The surface covered by this nanobody lies on a MarR family transcriptional regulator from Prosthecochloris. It runs from a strand bearing aromatic side chains and an adjoining acidic loop, across a largely hydrophobic helix, to the end of another helix. The structures and binding effects described here are all model predictions, and experiments could show something different.

Target sequence: MTRYTIEKHVIYRFEEALDTGVVFHAHRKKAMMISVFTCMVLSLLDDTPLSPGEISYRTGIESSEVENIIEILVREHYVQACCRSDNHEN

Starting nanobody: EVQLVESGGGLVQAGGSLRLSCAASGSISRINAMGWYRQAPGKQRVVVASILSGGTTSYSNSVKGRFTISRDNAKNTVYLQMNSLKPEDTAVYYCWLFDSRYRLYWGQGTQVTVSS

The predicted pose of the binder on its target:
């Protein structure tokens, strides 16, 4: 199970004026508009590294949609893989 | 600490309607979004509908055109009007709340059973 975590210097917030979320990488000077569901994902990853399955369980977002969210966040350098668990570990 | 209490579930024949309600109470921060999950027997809990603080709504494809989410901002209450119910809508329905501190809460759920 691959776990993911937020990269350093990443800030996210829900912007009431836009009725949408925004994620910003302070060092890369890049921002992206995100769904409220992506805000939920980021808020969990801000707390502790999690796998897509663990995120899906906690948020109720379908597993394939969580994987797609994570894929985009990794590609855009807001989230990174960490803390992998092998089959022989708990 | 936030408590969510769902109501309005029950047994209904296919083609029928139900209206679910969910009231939020406790120490409620500003609400970014509220919505509904459901969990069918043997399946994972999935998002059904959401309503954002600015009024934007979204629905899963399986319920579009049949379900309507609405919110009473003054009462911190969200509703799910479920029309044209099908047996595959049988599930426990959970209300959820995502607040301005990015905390996600959900209640204990209310059972909806649709008989053919």
């Amino acid at each position: 199970m691959t776990r993911y975590t937020i990269e350093k210097h990443v800030i996210y917030r829900f912007e009431e004026a836009l009725d949408t979320g925004v994620v910003f990488h302070a060092h890369r000077k890049k921002a992206m508009m995100i769904s409220v569901f992506t805000c939920m994902v980021l808020s969990l990853l801000d707390d502790t590294p999690l796998s897509p399955g663990e995120i899906s369980y906690r948020t109720g977002i379908e597993s394939s949609e969580v994987e797609n969210i994570i894929e985009i966040l990794v590609r855009e350098h807001y989230v990174q893989a960490c803390c992998r668990s092998d089959n022989h570990e708990n | 600490e936030v408590q969510l209490v769902e109501s309005g579930g029950g047994l209904v024949q296919a083609g029928g309607s139900l209206r679910l309600s969910c009231a939020a109470s406790g120490s409620i921060s500003r609400i970014n979004a509220m919505g509904w999950y459901r969990q069918a027997p043997g399946k994972q809990r999935v998002v059904v509908a959401s309503i954002l603080s600015g009024g934007t709504t979204s629905y899963s494809n399986s319920v579009k055109g049949r379900f309507t989410i609405s919110r009473d901002n003054a009462k911190n209450t969200v509703y799910l009007q479920m029309n044209s119910l099908k047996p595959e809508d049988t599930a426990v329905y959970y209300c959820w709340l995502f607040d301005s501190r990015y905390r996600l809460y959900w209640g204990q759920g209310t059972q909806v059973t649709v008989s053919s």

Numbering is sequential along each chain and follows no antibody scheme. In the binder's CDR1 loop, Arg30 forms a salt bridge with target Glu16, while CDR2 gathers hydrogen bonds around target Asp19. CDR3 lays Trp96, Phe98 and Leu104 along the hydrophobic helix and extends Tyr102 to the strand. The framework meets the target from Ser56 to Gly60. Each variant is made from the incumbent, the best binder so far, and compared with it.

Leu52→Lys with Ser58→Pro, both in CDR2, greatly reduces predicted binding. The original leucine rests against target Phe14, Asp19 and Val36, while the serine has no consistent partner. The variant cannot be placed reliably, so its contacts are unknown. A charge beside hydrophobic residues or a proline distorting the backbone could each be responsible.

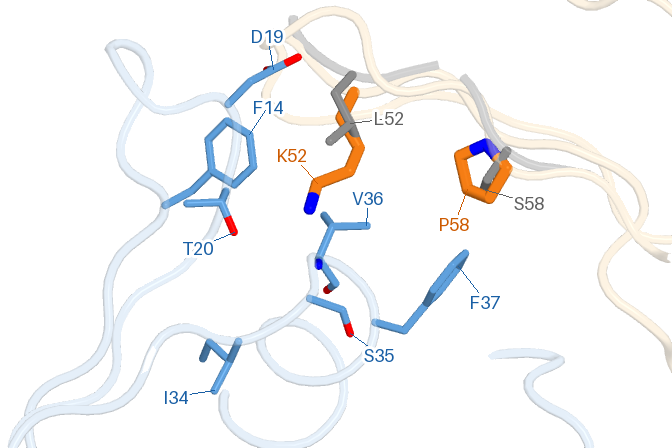
Leu52→Lys and Ser58→Pro are overlaid on the earlier pose near target Phe14, Asp19, Val36 and Phe37, with old side chains gray, new ones orange and target residues blue. Here and below, any dashes link polar atoms that lie close in one sampled model; the description keeps to bonds found in a majority of the models.

With Leu104→Tyr in CDR3, the modelled interaction gets weaker. Tyrosine keeps the leucine's contact with target Met40 and reaches target Thr59, hydrogen bonding to its backbone. CDR2 also gains hydrogen bonds, but binder Leu52 loses contact with target Phe14. The larger ring may shift the binder at a cost that the added contacts do not repay.

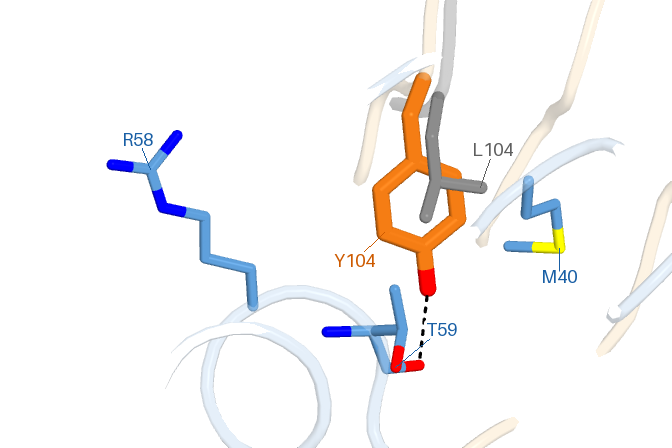
Leu104→Tyr is shown beside target Met40, Arg58 and Thr59.

Tyr102→Arg, also in CDR3, reduces predicted binding. Tyrosine lies against target Tyr12, Arg13 and Ser43 and hydrogen bonds to the backbone of target Phe14, while its own backbone bonds to that serine. Arginine engages only target Tyr12, through packing and a hydrogen bond to its backbone. Binder Phe98 picks up target Ser43, but this apparently does not make up for the ring's broader fit.

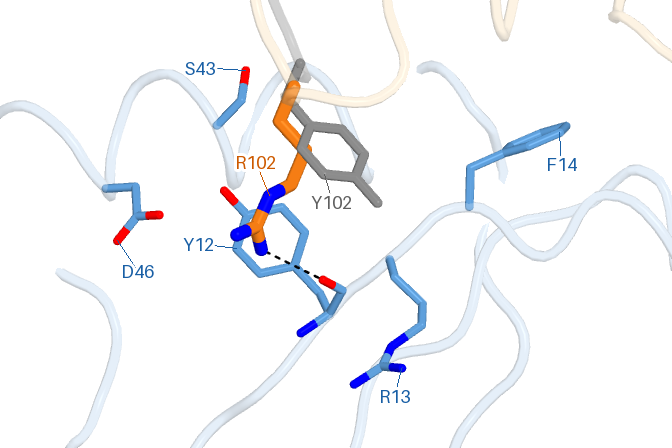
Tyr102→Arg appears with target Tyr12, Arg13, Phe14 and Ser43.

Combining Leu52→Val and Thr56→Tyr makes the modelled interaction much weaker. In the incumbent, both residues meet target Asp19, the threonine through side-chain and backbone hydrogen bonds. No dependable pose emerges for the variant. Valine has less reach than leucine, and tyrosine may crowd the aspartate, but the effects cannot be separated.

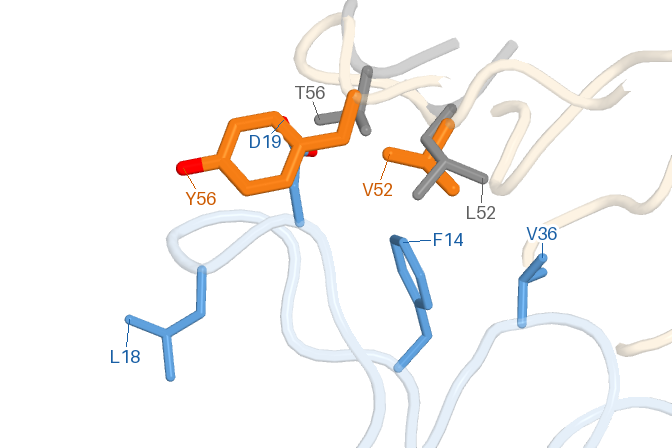
Leu52→Val and Thr56→Tyr are drawn with target Phe14, Leu18, Asp19 and Val36.

Leu52→Glu with Ser53→Arg sharply reduces predicted binding. The serine only grazes target Phe14, Glu16 and Asp19, and where the replacements sit is uncertain. Arginine might seem suited to this acidic patch, but glutamate introduces a negative charge where leucine touched target Asp19. Repulsion is one plausible cause.

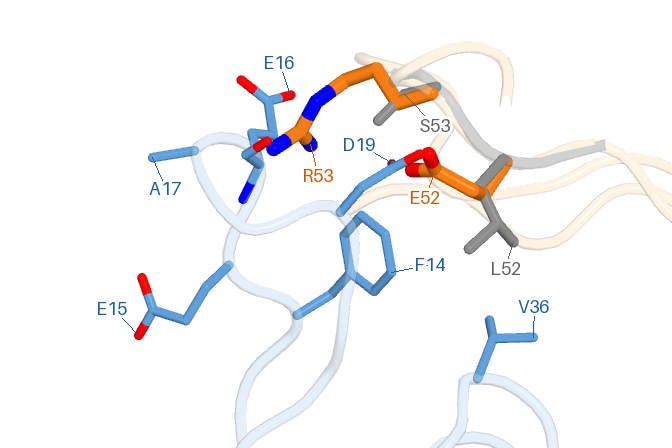
Leu52→Glu and Ser53→Arg are superimposed on the earlier pose near target Phe14, Glu16, Asp19 and Val36.

Leu52→Pro with Ser53→Thr improves predicted binding, and this variant becomes the incumbent. Proline retains only target Asp19 among the leucine's partners, and threonine lightly brushes target Glu16 and Asp19. The gains lie elsewhere: binder Arg45 hydrogen bonds to the backbone of target Arg58, binder Val47 meets target Gly60, and binder Ser50 meets target Phe37. Binder Trp106 loses target Arg58. Proline restricts backbone motion, so the pair may shape CDR2 in a way that seats the whole binder better, though neither change can be credited alone.

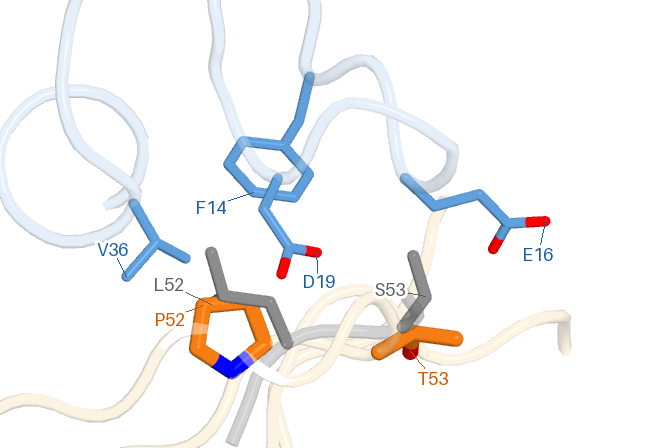
Leu52→Pro and Ser53→Thr are shown with target Phe14, Glu16, Asp19 and Val36.

On this new background, Phe98→Leu in CDR3 leaves the modelled interaction far weaker. Phenylalanine covers Val36, Cys39 and Met40 on the target helix, whereas the leucine variant has no trustworthy placement. Since leucine is also hydrophobic, the result suggests that this patch needs the size or flat face of a ring.

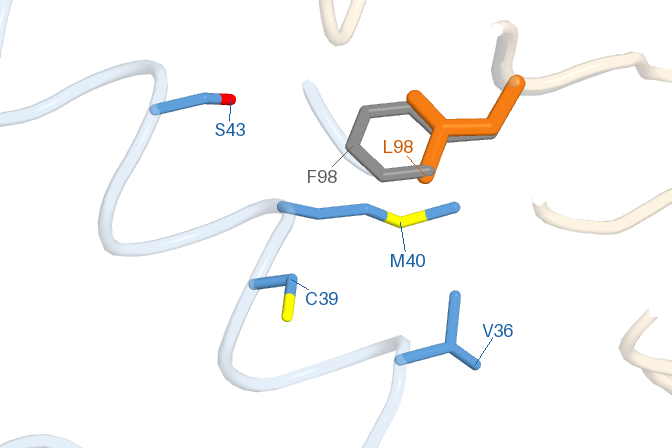
Phe98→Leu is seen against target Val36, Cys39, Met40 and Ser43.

After Tyr102→Ser, predicted binding falls steeply. In the current incumbent, tyrosine touches target Tyr12, Cys39 and Ser43 and still bonds to the backbone of target Phe14. The variant's pose is unresolved. Serine keeps a hydroxyl, but is probably too short to deliver it to the strand or fill the space left by the ring.

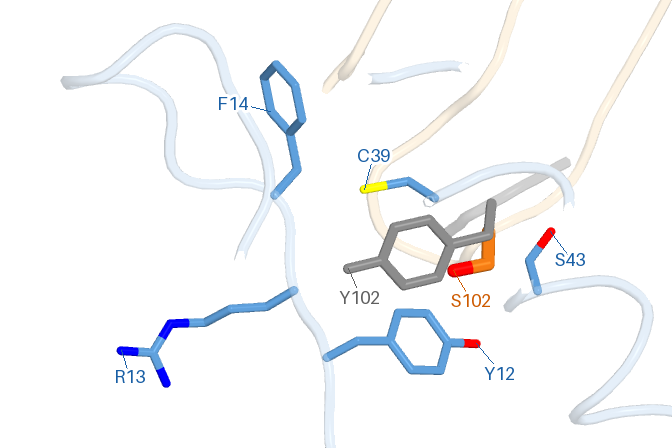
Tyr102→Ser is drawn among target Tyr12, Phe14, Cys39 and Ser43.

Tyr102→Met greatly weakens the modelled interaction. Methionine fits against target Tyr12, Arg13, Phe14 and Ser43, but lacks the tyrosine's hydrogen bond to the strand backbone. Arginine, which made such a bond, cost less on the earlier background. Together, the replacements suggest that this position needs both reach and a hydrogen-bonding tip.

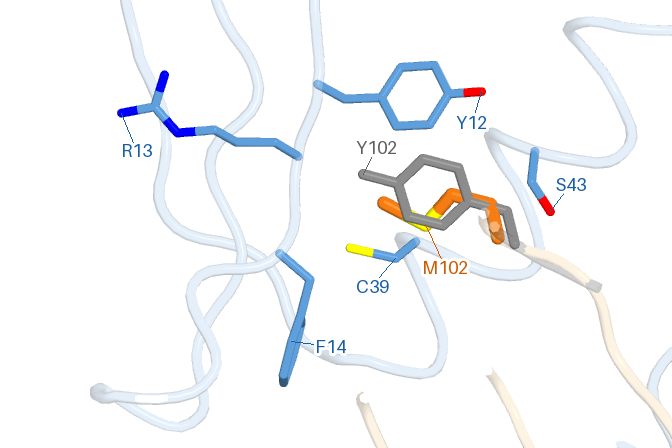
Tyr102→Met appears beside target Tyr12, Arg13, Phe14 and Ser43.

Phe98→Ile brings a large reduction in predicted binding. No reliable pose shows what replaces the ring's contacts with target Val36, Cys39 and Met40. Isoleucine branches differently from leucine yet also fares badly, which supports the inference that an aliphatic side chain of this size is insufficient.

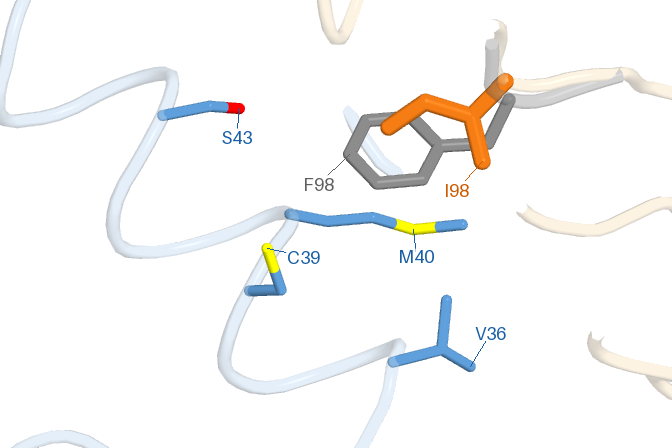
Phe98→Ile is laid onto the earlier pose beside target Val36, Cys39, Met40 and Ser43.

With Gly54→Arg in CDR2, the modelled interaction gets stronger, and the change is carried forward. Glycine offers only a backbone hydrogen bond to target Asp19. Arginine preserves it, lies along target Ala17 and Asp19, and hydrogen bonds to the alanine's backbone, although binder Thr56 loses its backbone bond to the aspartate. The added reach probably explains the gain. A positive charge may also suit this acidic region, though no salt bridge appears.

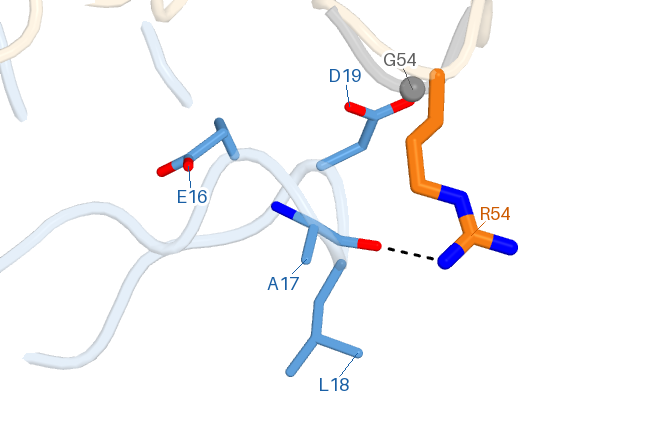
Gly54→Arg is shown with target Glu16, Ala17, Leu18 and Asp19.

Phe98→Asp severely reduces predicted binding. The ring that covered target Val36, Cys39 and Met40 is gone, and the variant finds no well-defined position. A short carboxylate would cover little of this patch and would be costly to strip of water against nonpolar neighbours.

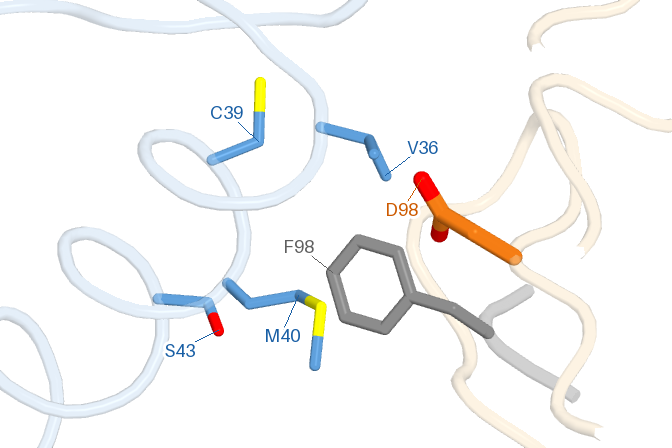
Phe98→Asp is drawn near target Val36, Cys39, Met40 and Ser43.

Pairing Thr53→Ile with Ser58→Thr gives a much weaker modelled interaction. By now, binder Thr53 rests on target Glu16 and makes a backbone hydrogen bond to target Asp19, whereas isoleucine only skims these residues and target Phe14. At binder position 58, either side chain scarcely reaches target Phe37. Binder Tyr102 also loses target Cys39. A looser hold on the acidic patch is a possible cause, but neither change is tested alone.

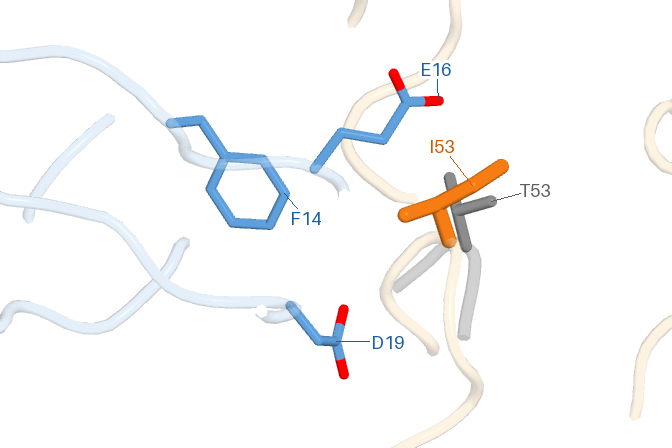
Thr53→Ile appears with target Phe14, Glu16 and Asp19.

Phe98→Trp improves predicted binding and joins the incumbent. Tryptophan keeps the contacts with target Val36, Cys39 and Met40 and extends to target Phe14, bridging helix and strand. In CDR2, binder Pro52 now touches target Val36, and binder Thr56 settles against target Asp19 and recovers its backbone bond there. A preference for a broad aromatic surface would explain this result along with those for leucine, isoleucine and aspartate.

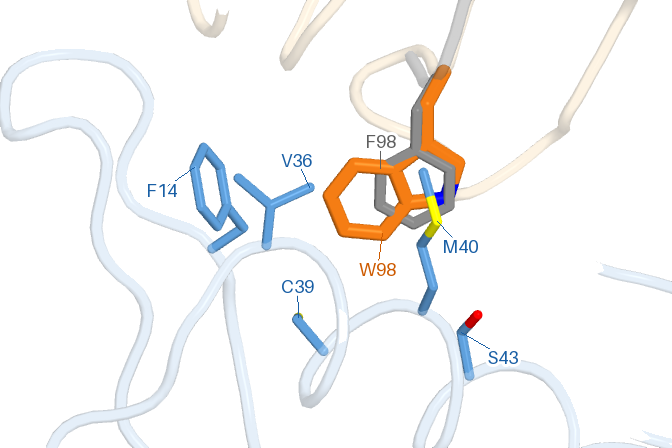
Phe98→Trp is shown among target Phe14, Val36, Cys39 and Met40.

Asn32→Leu in CDR1 leaves predicted binding essentially unchanged, and the incumbent keeps asparagine. Both side chains lie against target Phe14, and leucine also reaches target Glu16. Nonpolar contact with a charged residue may simply be worth little.

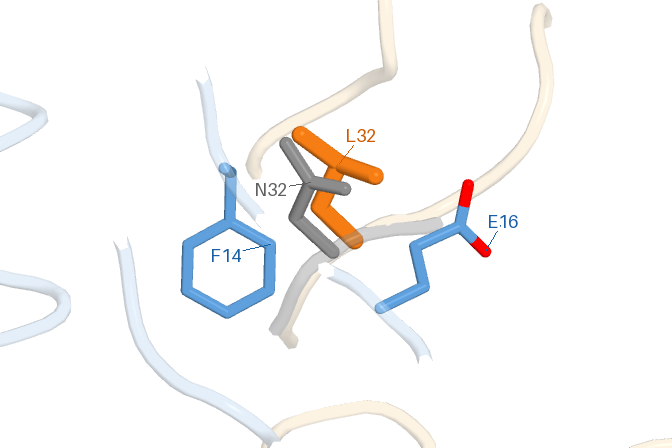
Asn32→Leu is seen beside target Phe14 and Glu16.

When Asn32→Thr is combined with Ser58→Phe, the modelled interaction becomes far weaker. In the incumbent, the asparagine contacts target Phe14 and the serine sits at the fringe of target Phe37. The variant's placement is too uncertain for contacts to explain the loss. Every variant that alters binder Ser58 fares badly, but each carries another change as well.

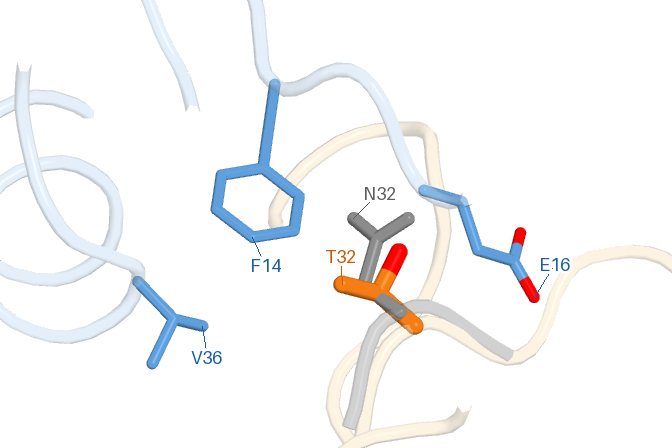
Asn32→Thr is drawn with target Phe14, Glu16 and Val36.

Leu104→Ile reduces predicted binding by a wide margin. In this incumbent, leucine makes only glancing contact with target Met40, Arg58 and Thr59. Isoleucine sits more firmly on the methionine and binder Val47 gains target Ile61, but binder Tyr37 loses target Gly60 and binder Trp96 loses target Phe37. As with tyrosine here, a local gain seems to disturb packing elsewhere.

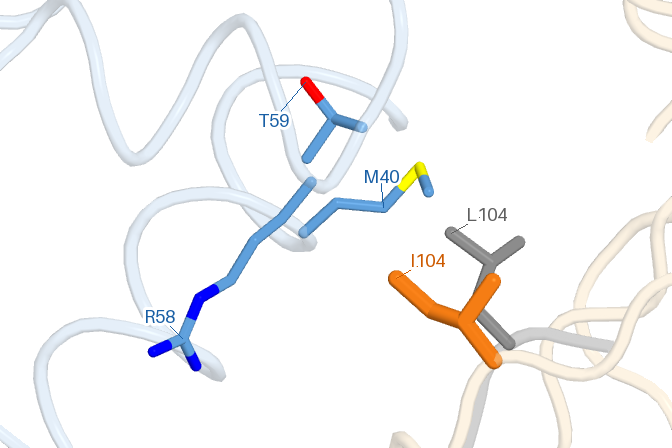
Leu104→Ile appears next to target Met40, Arg58 and Thr59.

The best design overall carries Leu52→Pro, Ser53→Thr, Gly54→Arg and Phe98→Trp. Its predicted binding is greatly improved over the start, and its interface is modelled with confidence.

Final sequence: EVQLVESGGGLVQAGGSLRLSCAASGSISRINAMGWYRQAPGKQRVVVASIPTRGTTSYSNSVKGRFTISRDNAKNTVYLQMNSLKPEDTAVYYCWLWDSRYRLYWGQGTQVTVSS

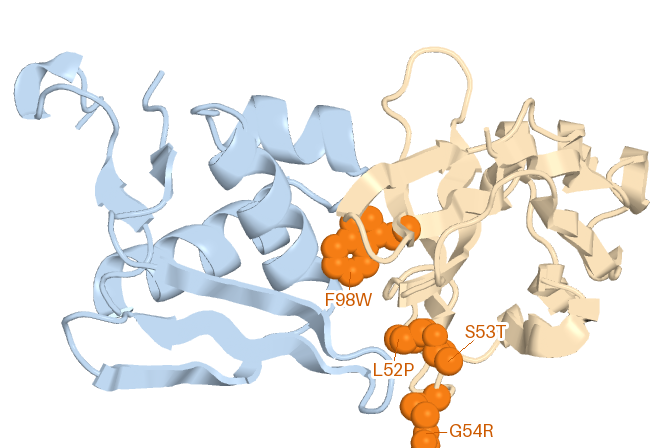
The whole final complex is shown with the target pale blue, the binder pale orange and the side chains that differ from the start as orange spheres.

Against this target, the predictions favor a large aromatic residue at binder position 98, with tryptophan spanning target Phe14, Val36, Cys39 and Met40. At binder position 102 they favor tyrosine, which combines packing with a hydrogen bond to the strand backbone. Around target Asp19, they favor a CDR2 with Pro52 and Thr53 as a pair, Arg54 reaching target Ala17, and Gly55 and Thr56 supplying further hydrogen bonds. Binder Arg30 and Trp96 and framework residues Tyr37, Gln44, Arg45 and Val47 also carry the modelled interface, although no variant tests them.

On the binder, the predictions argue against smaller aliphatic or acidic side chains at position 98, giving up the ring and hydroxyl of Tyr102, and exchanging Leu104 for tyrosine or isoleucine. Charge at position 52, isoleucine at 53 and replacements of Ser58 are also suspect, though that evidence comes only from paired changes. Added contact is not enough in itself: the favored changes keep CDR2 engaged with the acidic patch and the CDR3 rings seated on the helix and strand.